Side-chain changes in a minibinder against a kelch beta-propeller

The target was a galactose oxidase/kelch beta-propeller protein from Oligohymenophorea, possibly a single domain of it.

Target sequence: MHSDRDELAVTLGNDNCLYAIGGFGGENQTSLDSAERFNLKTLKWEKIASMNVKRRALTAVCLPDGIYAIGGFDGQNYLSSVEKYDENLNKWIFLSPLNHPRCTFSSIISPDFKYIYAIGGFNNRPLDTVERYSVVTENWEVINIMPNKRFMHNCILIQQQVYSNQNSPYIYKENY

The starting binder was a helical protein of 70 residues: MSAEELVKEAAERARKFGVEVTEEQYDLVLRYIEKLRKEGKKVSKSQAVAMLFMAANSRGKKFMSKFLKS

Folding the sequences together gives this model.
């Protein structure tokens, strides 16, 4: 990885590259908008387009239509904004925002790839809310009930397979 | 640093990210790095961590396994 990053999001893309997105670090020790991907075939970290906003303590998930970067903290504000990486344009495009800004939270995808759940987190106080994004309506809905245990189990298994986990503390410096 | 030492450090880092590193994943990445080094390629700590993340995914595991058989 070209940049030293803590509190980044990591997810496996549809191209079988590992994406490292946002975080905190760099020379200025600030929230990052940069992203990179690791290719097992070339053994190279490749820089991709920077996000539209700096995000630390964000989450990321990969759906068939692209990689979603969700929420976080930009160094001044907790973020509700959501962006999707468009591989063809090499650009991040804003989507509908969360209803409640959050950092340091978990996100998971439903087994049918139709929903993203943003779970808990922090916004000056711990959050006990869950939001659900629908790929069909392209909107976030606040829900008060956690999905059932079987559903959550399946989401966790998918998440582990694609590394779409949340709250990543940081990734190792390349110069260690 | 030996490949075993590198993967051990990478696994400790991956576990701090909340990723369970199974014995199977550890061994797969170790063998993968050993083969890369025999081919004269260098593997950094960040690359080893990335390989561990990818080994937990069925697509990443399949890619590494195929490379080891080639």
């Amino acid at each position: 990885m070209h940049s030293d990053r803590d509190e980044l999001a990591v997810t496996l893309g549809n191209d079988n590259c590992l994406y490292a997105i946002g975080g905190f670090g760099g020379e200025n020790q600030t929230s990052l908008d940069s992203a990179e991907r690791f290719n097992l075939k070339t053994l190279k970290w490749e820089k991709i387009a920077s996000m539209n906003v700096k995000r630390r303590a964000l989450t990321a998930v990969c759906l068939p239509d692209g990689i979603y970067a969700i929420g976080g903290f930009d160094g001044q504000n907790y973020l509700s904004s959501v962006e999707k990486y468009d591989e063809n344009l090499n650009k991040w495009i804003f989507l509908s925002p969360l209803n409640h800004p959050r950092c340091t939270f978990s996100s998971i995808i439903s087994p049918d790839f139709k929903y993203i759940y943003a779970i808990g987190g922090f916004n000056n106080r711990p959050l006990d809310t869950v939001e659900r994004y629908s790929v069909v309506t392209e909107n976030w809905e606040v829900i008060n009930i956690m999905p059932n245990k079987r559903f959550m189990h399946n989401c966790i298994l998918i998440q582990q397979q694609v590394y779409s986990n949340q709250n990543s503390p940081y990734i190792y410096k390349e110069n260690y | 640093m030996s490949a075993e030492e590198l993967v051990k450090e990478a696994a400790e880092r991956a576990r701090k990210f909340g990723v369970e590193v199974t014995e199977e994943q550890y061994d797969l990445v170790l063998r993968y790095i050993e083969k890369l080094r025999k081919e004269g390629k260098k593997v950094s700590k960040s690359q080893a961590v990335a390989m561990l993340f990818m080994a937990a995914n069925s697509r990443g595991k399949k890619f590494m396994s195929k490379f080891l058989k080639s």

The site comprised strand residues of the target, including V10, L12, L18, F38, L43 and W45, and loop residues such as L40 and K41. The binder's third helix initially lay across this largely hydrophobic surface, while its first helix met the target's C-terminal tail. All structures were computed, and the effect of each mutation was judged from the predicted interface rather than measured. Mutations refer to the binder, and each mutant was built on and compared with the running best.

1. Q47D, in helix 3, was predicted to be harmful. The glutamine had packed against target F38 and hydrogen-bonded to the backbone of target L43. Aspartate kept the F38 contact but bonded to target W45 instead; the binder shifted, and its M54 lost F38. A short, charged side chain may have suited this hydrophobic patch poorly. The starting design remained the running best.

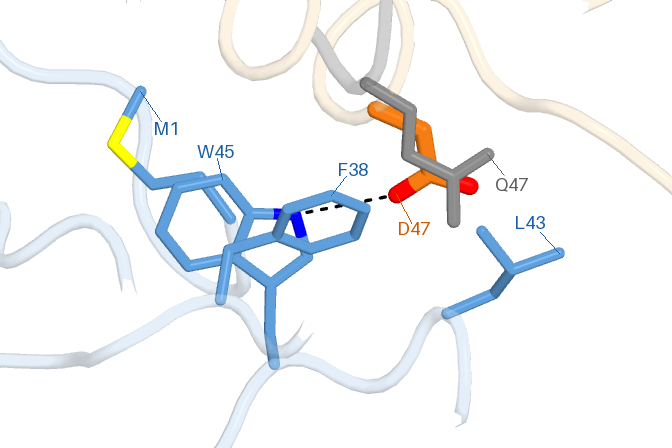
Q47D beside target F38, L43 and W45, with the old side chain in gray, the new one in orange and target residues in blue. Dashes in these pictures mark polar contacts in a single prediction; the text follows the consensus of the predictions, so the two can differ.

2. N57F, in the loop after helix 3, was predicted to be helpful and became the running best. Asparagine had touched target L12 and Q161, bonding to the latter's backbone. Phenylalanine lay against target T11 and L12, and in the shifted pose binder R13 formed a salt bridge with target D6. Covering more of the strand with a nonpolar ring plausibly outweighed the lost hydrogen bond.

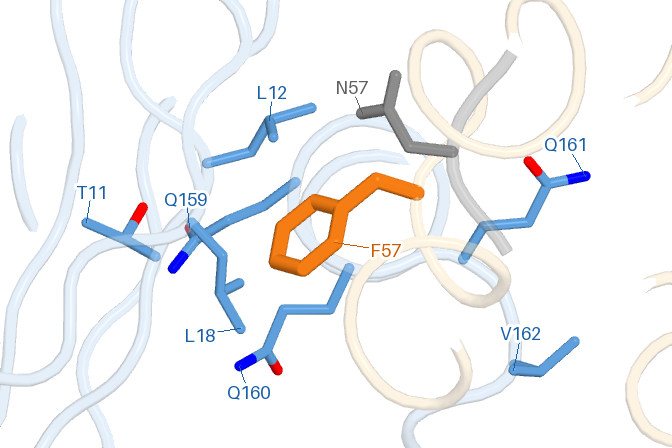
N57F with target T11, L12, L18 and Q159 to V162.

3. The prediction for A50L, in helix 3, was that it would be very harmful. Alanine had sat against target F38 and W45, whereas the mutant could not be placed reliably on the target. There was probably too little room for leucine against the two rings.

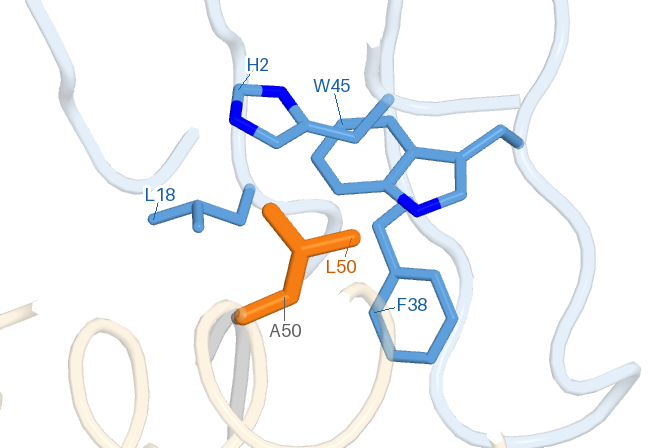
A50L, laid onto the earlier design's pose, with target H2, L18, F38 and W45.

4. Together, L36M, K41R and F53E were predicted to be severely harmful. Binder L36 in helix 2 and K41 in the following loop had both contacted target L43, while F53 in helix 3 had rested on target V10 and L18. No dependable binding mode emerged. Burying a carboxylate against two aliphatic residues was a likely cause, although no mutation was isolated.

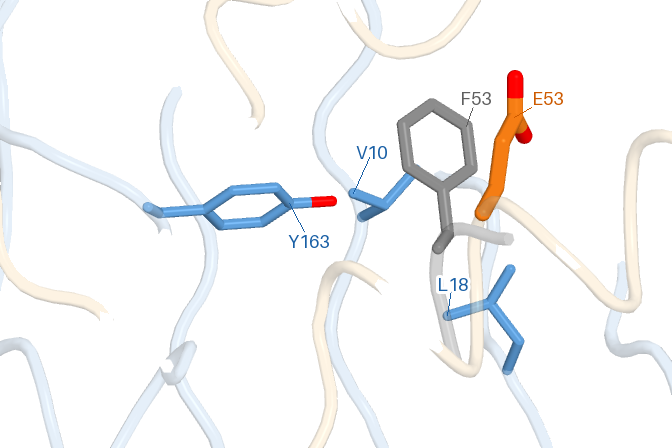
F53E, laid onto the earlier design's pose, with target V10, L18 and Y163.

5. A50V was also predicted to do great harm. Replacing the alanine that faced target F38 and W45 again left the binder's position uncertain. Valine adds only two methyl groups, so this result and that of leucine suggested a very tight fit. Its beta-branching may also have disfavored the helix.

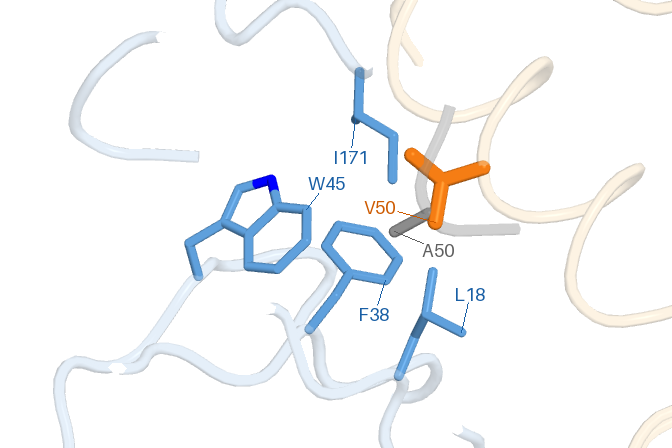
A50V with target L18, F38, W45 and I171.

6. A mutant combining M54W in helix 3 with S58D and R59K in helix 4 was predicted to be highly harmful. Tryptophan retained methionine's contacts with target L12, C17, L18, F38 and L40 and added N16, while aspartate reached target Q161 where serine had no stable partner. Lysine kept arginine's hydrogen bond to target N16 but lost L12 and the backbone bond to G13. The binder moved, and its K41 left target L43. Either the bulkier ring or the loss of arginine could have been responsible.

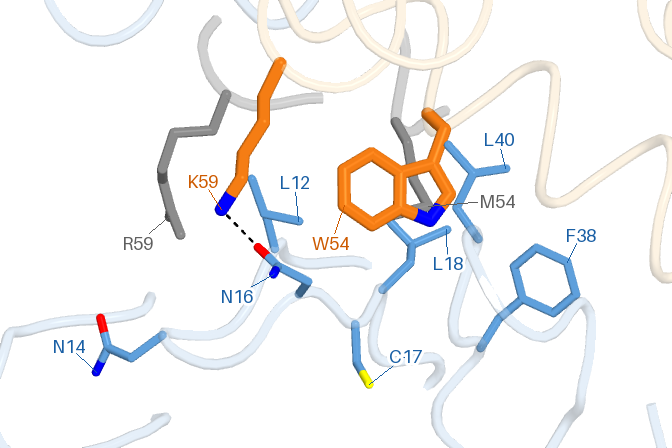
M54W and R59K with target L12, N14, N16, C17, L18, F38 and L40.

7. L36Y, in helix 2, was predicted to be harmful. Tyrosine preserved leucine's contact with target L43 and added hydrogen bonds to the backbone of target L40 and K41. However, binder S46 lost its bond to target W45, and binder M51 lost target F38. New bonds at the edge seemed to come at the expense of helix 3.

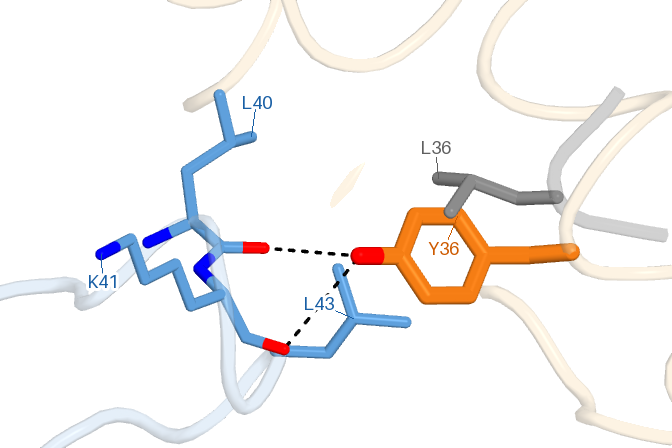
L36Y with target L40, K41 and L43.

8. For K41L, in the loop after helix 2, the predicted effect was strongly harmful. Both lysine and leucine contacted target L43, although the binder changed position. The contacts did not explain the loss; the length or charge of lysine may have mattered.

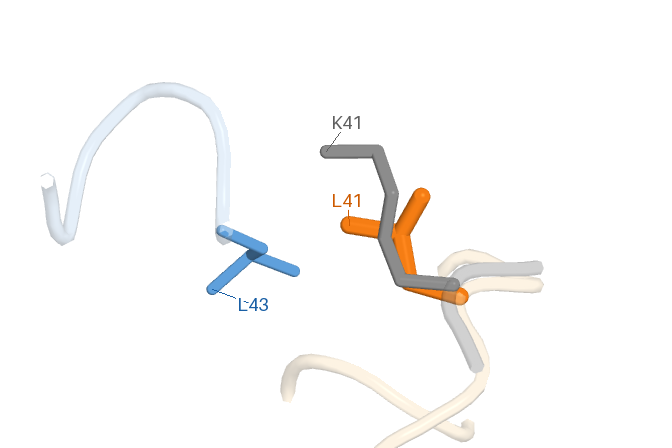
K41L beside target L43.

9. K41L with F57Y and F63R was likewise predicted to be very harmful. In a displaced pose, leucine still touched target L43, and tyrosine kept target L12 but exchanged T11 for Q160. Binder F63, in helix 4, had covered target L40 and K41, whereas arginine brought a like charge close to that lysine. Repulsion was plausible, but K41L alone had already caused a large predicted loss.

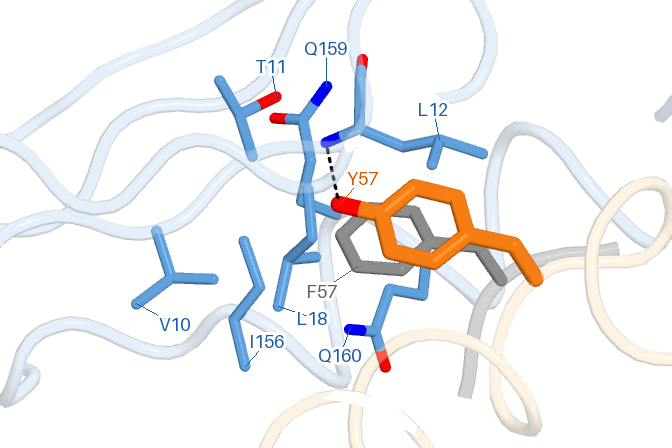
F57Y with target V10, T11, L12, L18, I156, Q159 and Q160.

10. Q47M was predicted to be harmless, bringing no appreciable change, and was not carried forward. Methionine kept the contact with target F38 without glutamine's bond to the target L43 backbone. Taken with Q47D, this suggested that a long, uncharged side chain mattered more than that hydrogen bond.

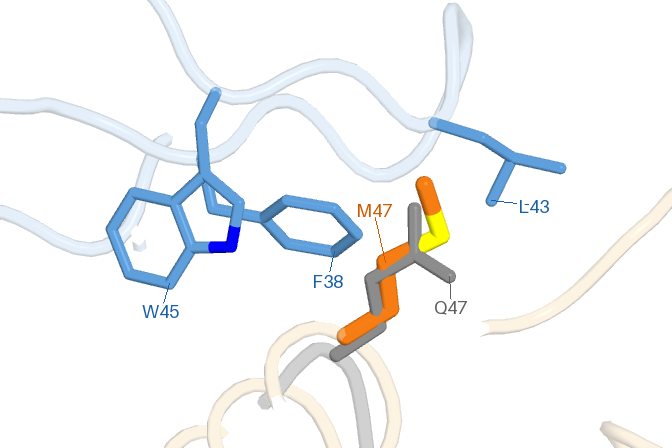
Q47M with target F38, L43 and W45.

11. Severe harm was predicted for K41F, M51W and A56S in combination. The original residues had met target L43, the F38 and L40 pair, and Y163, respectively, but the mutant had no trustworthy placement. Tryptophan may have crowded the face of helix 3, and position 41 had again lost its charge; these effects could not be separated.

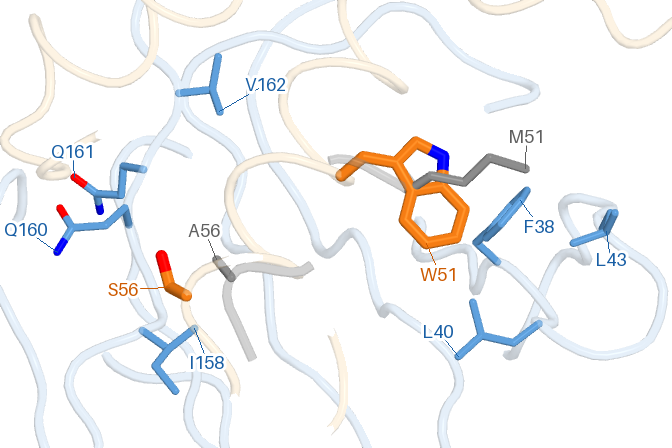
M51W and A56S with target F38, L40, L43, I158 and Q160 to V162.

12. L36I, though conservative, was predicted to be harmful. Isoleucine touched target L43 as leucine had, but the binder settled differently. The contacts offered no clear cause. Together with L36Y, the result suggested that leucine's particular shape suited this position.

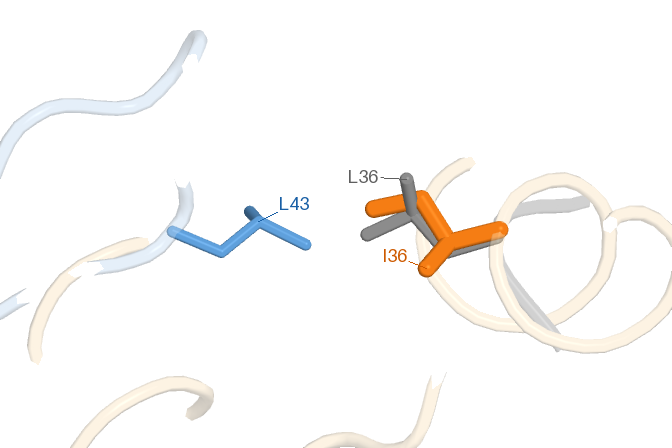
L36I beside target L43.

13. M54Y, F57H and K61H were jointly predicted to be highly harmful. As the binder shifted, tyrosine gained a bond to the backbone of target N16 but lost methionine's contacts with target C17 and F38. Histidine at 57 kept target L12 and traded T11 for V162, while position 61 in helix 4 had no lasting contact before or after. Poorer hydrophobic packing at 54, 57 or both was a reasonable explanation.

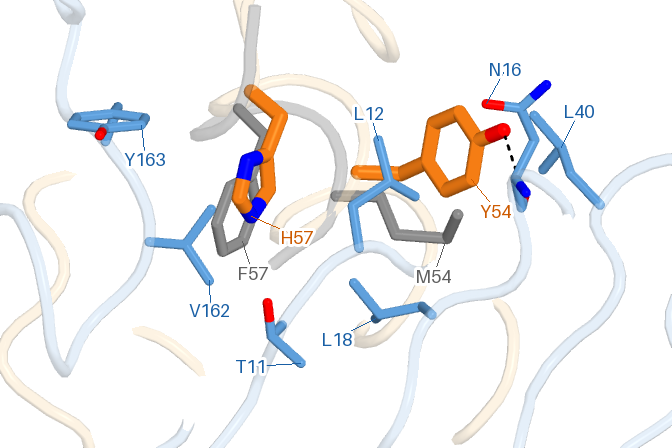
M54Y and F57H with target T11, L12, N16, L18, L40, V162 and Y163.

14. F17L, in helix 1, was predicted to be helpful and became the running best. This phenylalanine had originally faced the target's tail but by now lay against target L8, as did its replacement. The smaller side chain may have fitted more comfortably, though the unchanged contact left the reason open.

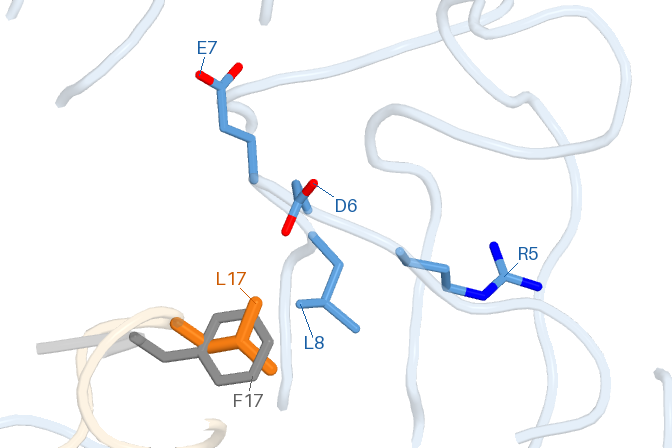
F17L with target R5, D6, E7 and L8.

15. A harmful effect was predicted for M64Q, in helix 4. Methionine had packed against target L40, whereas glutamine found no consistent partner. The binder shifted so that its F57 gained target V10 and L18, but its R59 lost target L12, G13 and N16. Nonpolar packing at 64 may have helped to hold helix 4 in place.

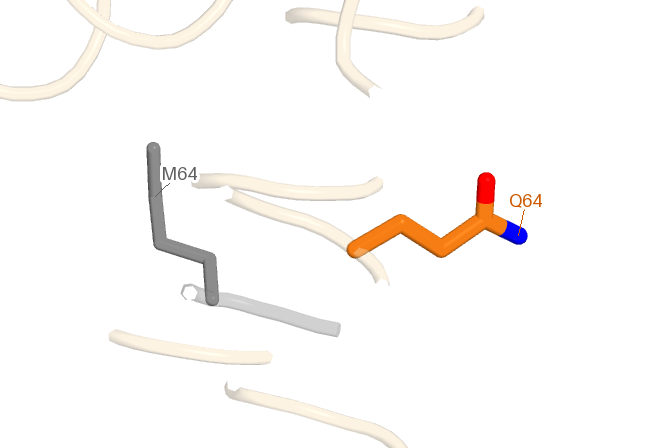
M64Q, with the old binder laid onto the new pose and no target residue close enough to be drawn.

16. The combination of E20F, F57N and R59K was predicted to be harmful. Loop position 20 only grazed the target's tail with either residue. In an altered pose, asparagine lost target T11 and lysine lost the bonds to target G13 and N16, leaving both with L12 alone. The result was consistent with the earlier benefit of F57, although the loss of arginine may also have contributed.

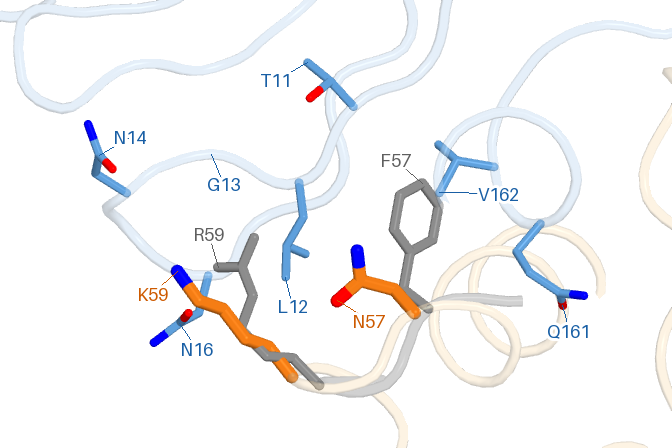
F57N and R59K with target T11 to N14, N16, Q161 and V162.

17. V19L, Y32I and K41R were together predicted to be helpful, and all were carried forward. Loop position 19 made no persistent contact with either residue, and isoleucine in helix 2 only brushed target L40, against which tyrosine had packed. Arginine retained target L43 and added a hydrogen bond to the backbone of target K41. Elsewhere, binder F63 gained target N16, and binder F67 gained target L40 as M64 lost it. The new bond may have helped, but no single mutation could be credited.

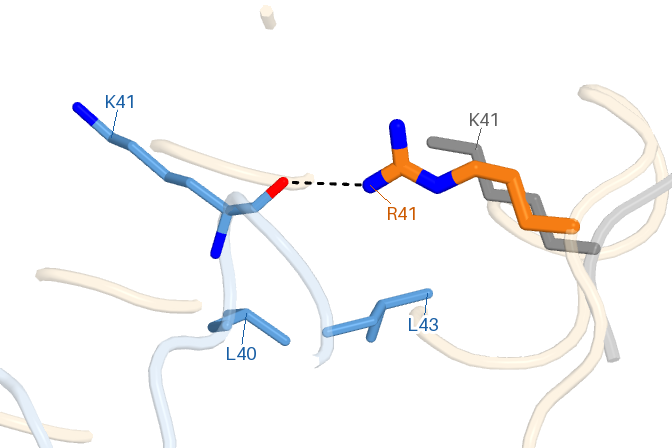
K41R with target L40, K41 and L43.

This last mutant was the best overall, carrying F17L, V19L, Y32I, K41R and N57F. Its modelled interface was confident and far better than that of the starting design.

Final sequence: MSAEELVKEAAERARKLGLEVTEEQYDLVLRIIEKLRKEGRKVSKSQAVAMLFMAAFSRGKKFMSKFLKS

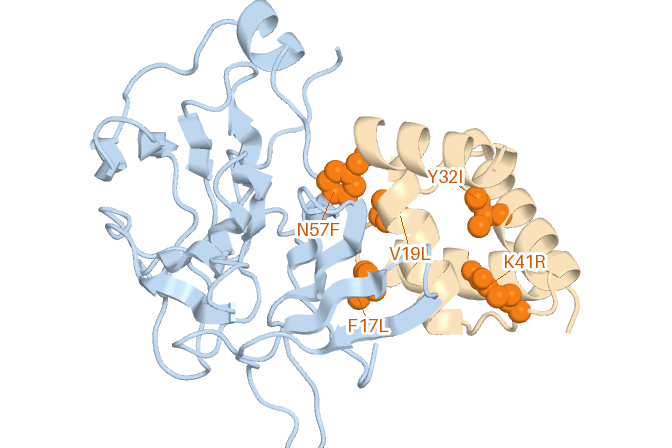
The final complex, with the target in pale blue, the binder in pale orange and side chains that differ from the start as orange spheres.

The predictions favored a closely fitted hydrophobic face on helix 3. On the binder, this meant alanine at 50 against target F38 and W45, flexible methionines at 51 and 54 over target F38 and L40, and phenylalanines at 53 and 57 along target V10 to L12 and L18. Position 47 accepted a long neutral side chain, either glutamine or methionine.

Around this core, they favored leucine at binder positions 17 and 36, facing target L8 and L43, and a long basic residue at 41. Nonpolar residues in helix 4 covered target L40. Binder R13, S46 and R59 supplied polar contacts to target D6, W45 and the L12 to N16 stretch, respectively, although none was varied alone.

The clearest changes to avoid were enlarging binder position 50 and placing leucine at 41, followed by aspartate at 47, tyrosine or isoleucine at 36, and glutamine at 64. Large aromatics at 51 or 54, glutamate at 53, lysine at 59 and arginine at 63 were disfavored only in combinations. Added hydrogen bonds did not ensure a predicted gain when the hydrophobic packing was disturbed.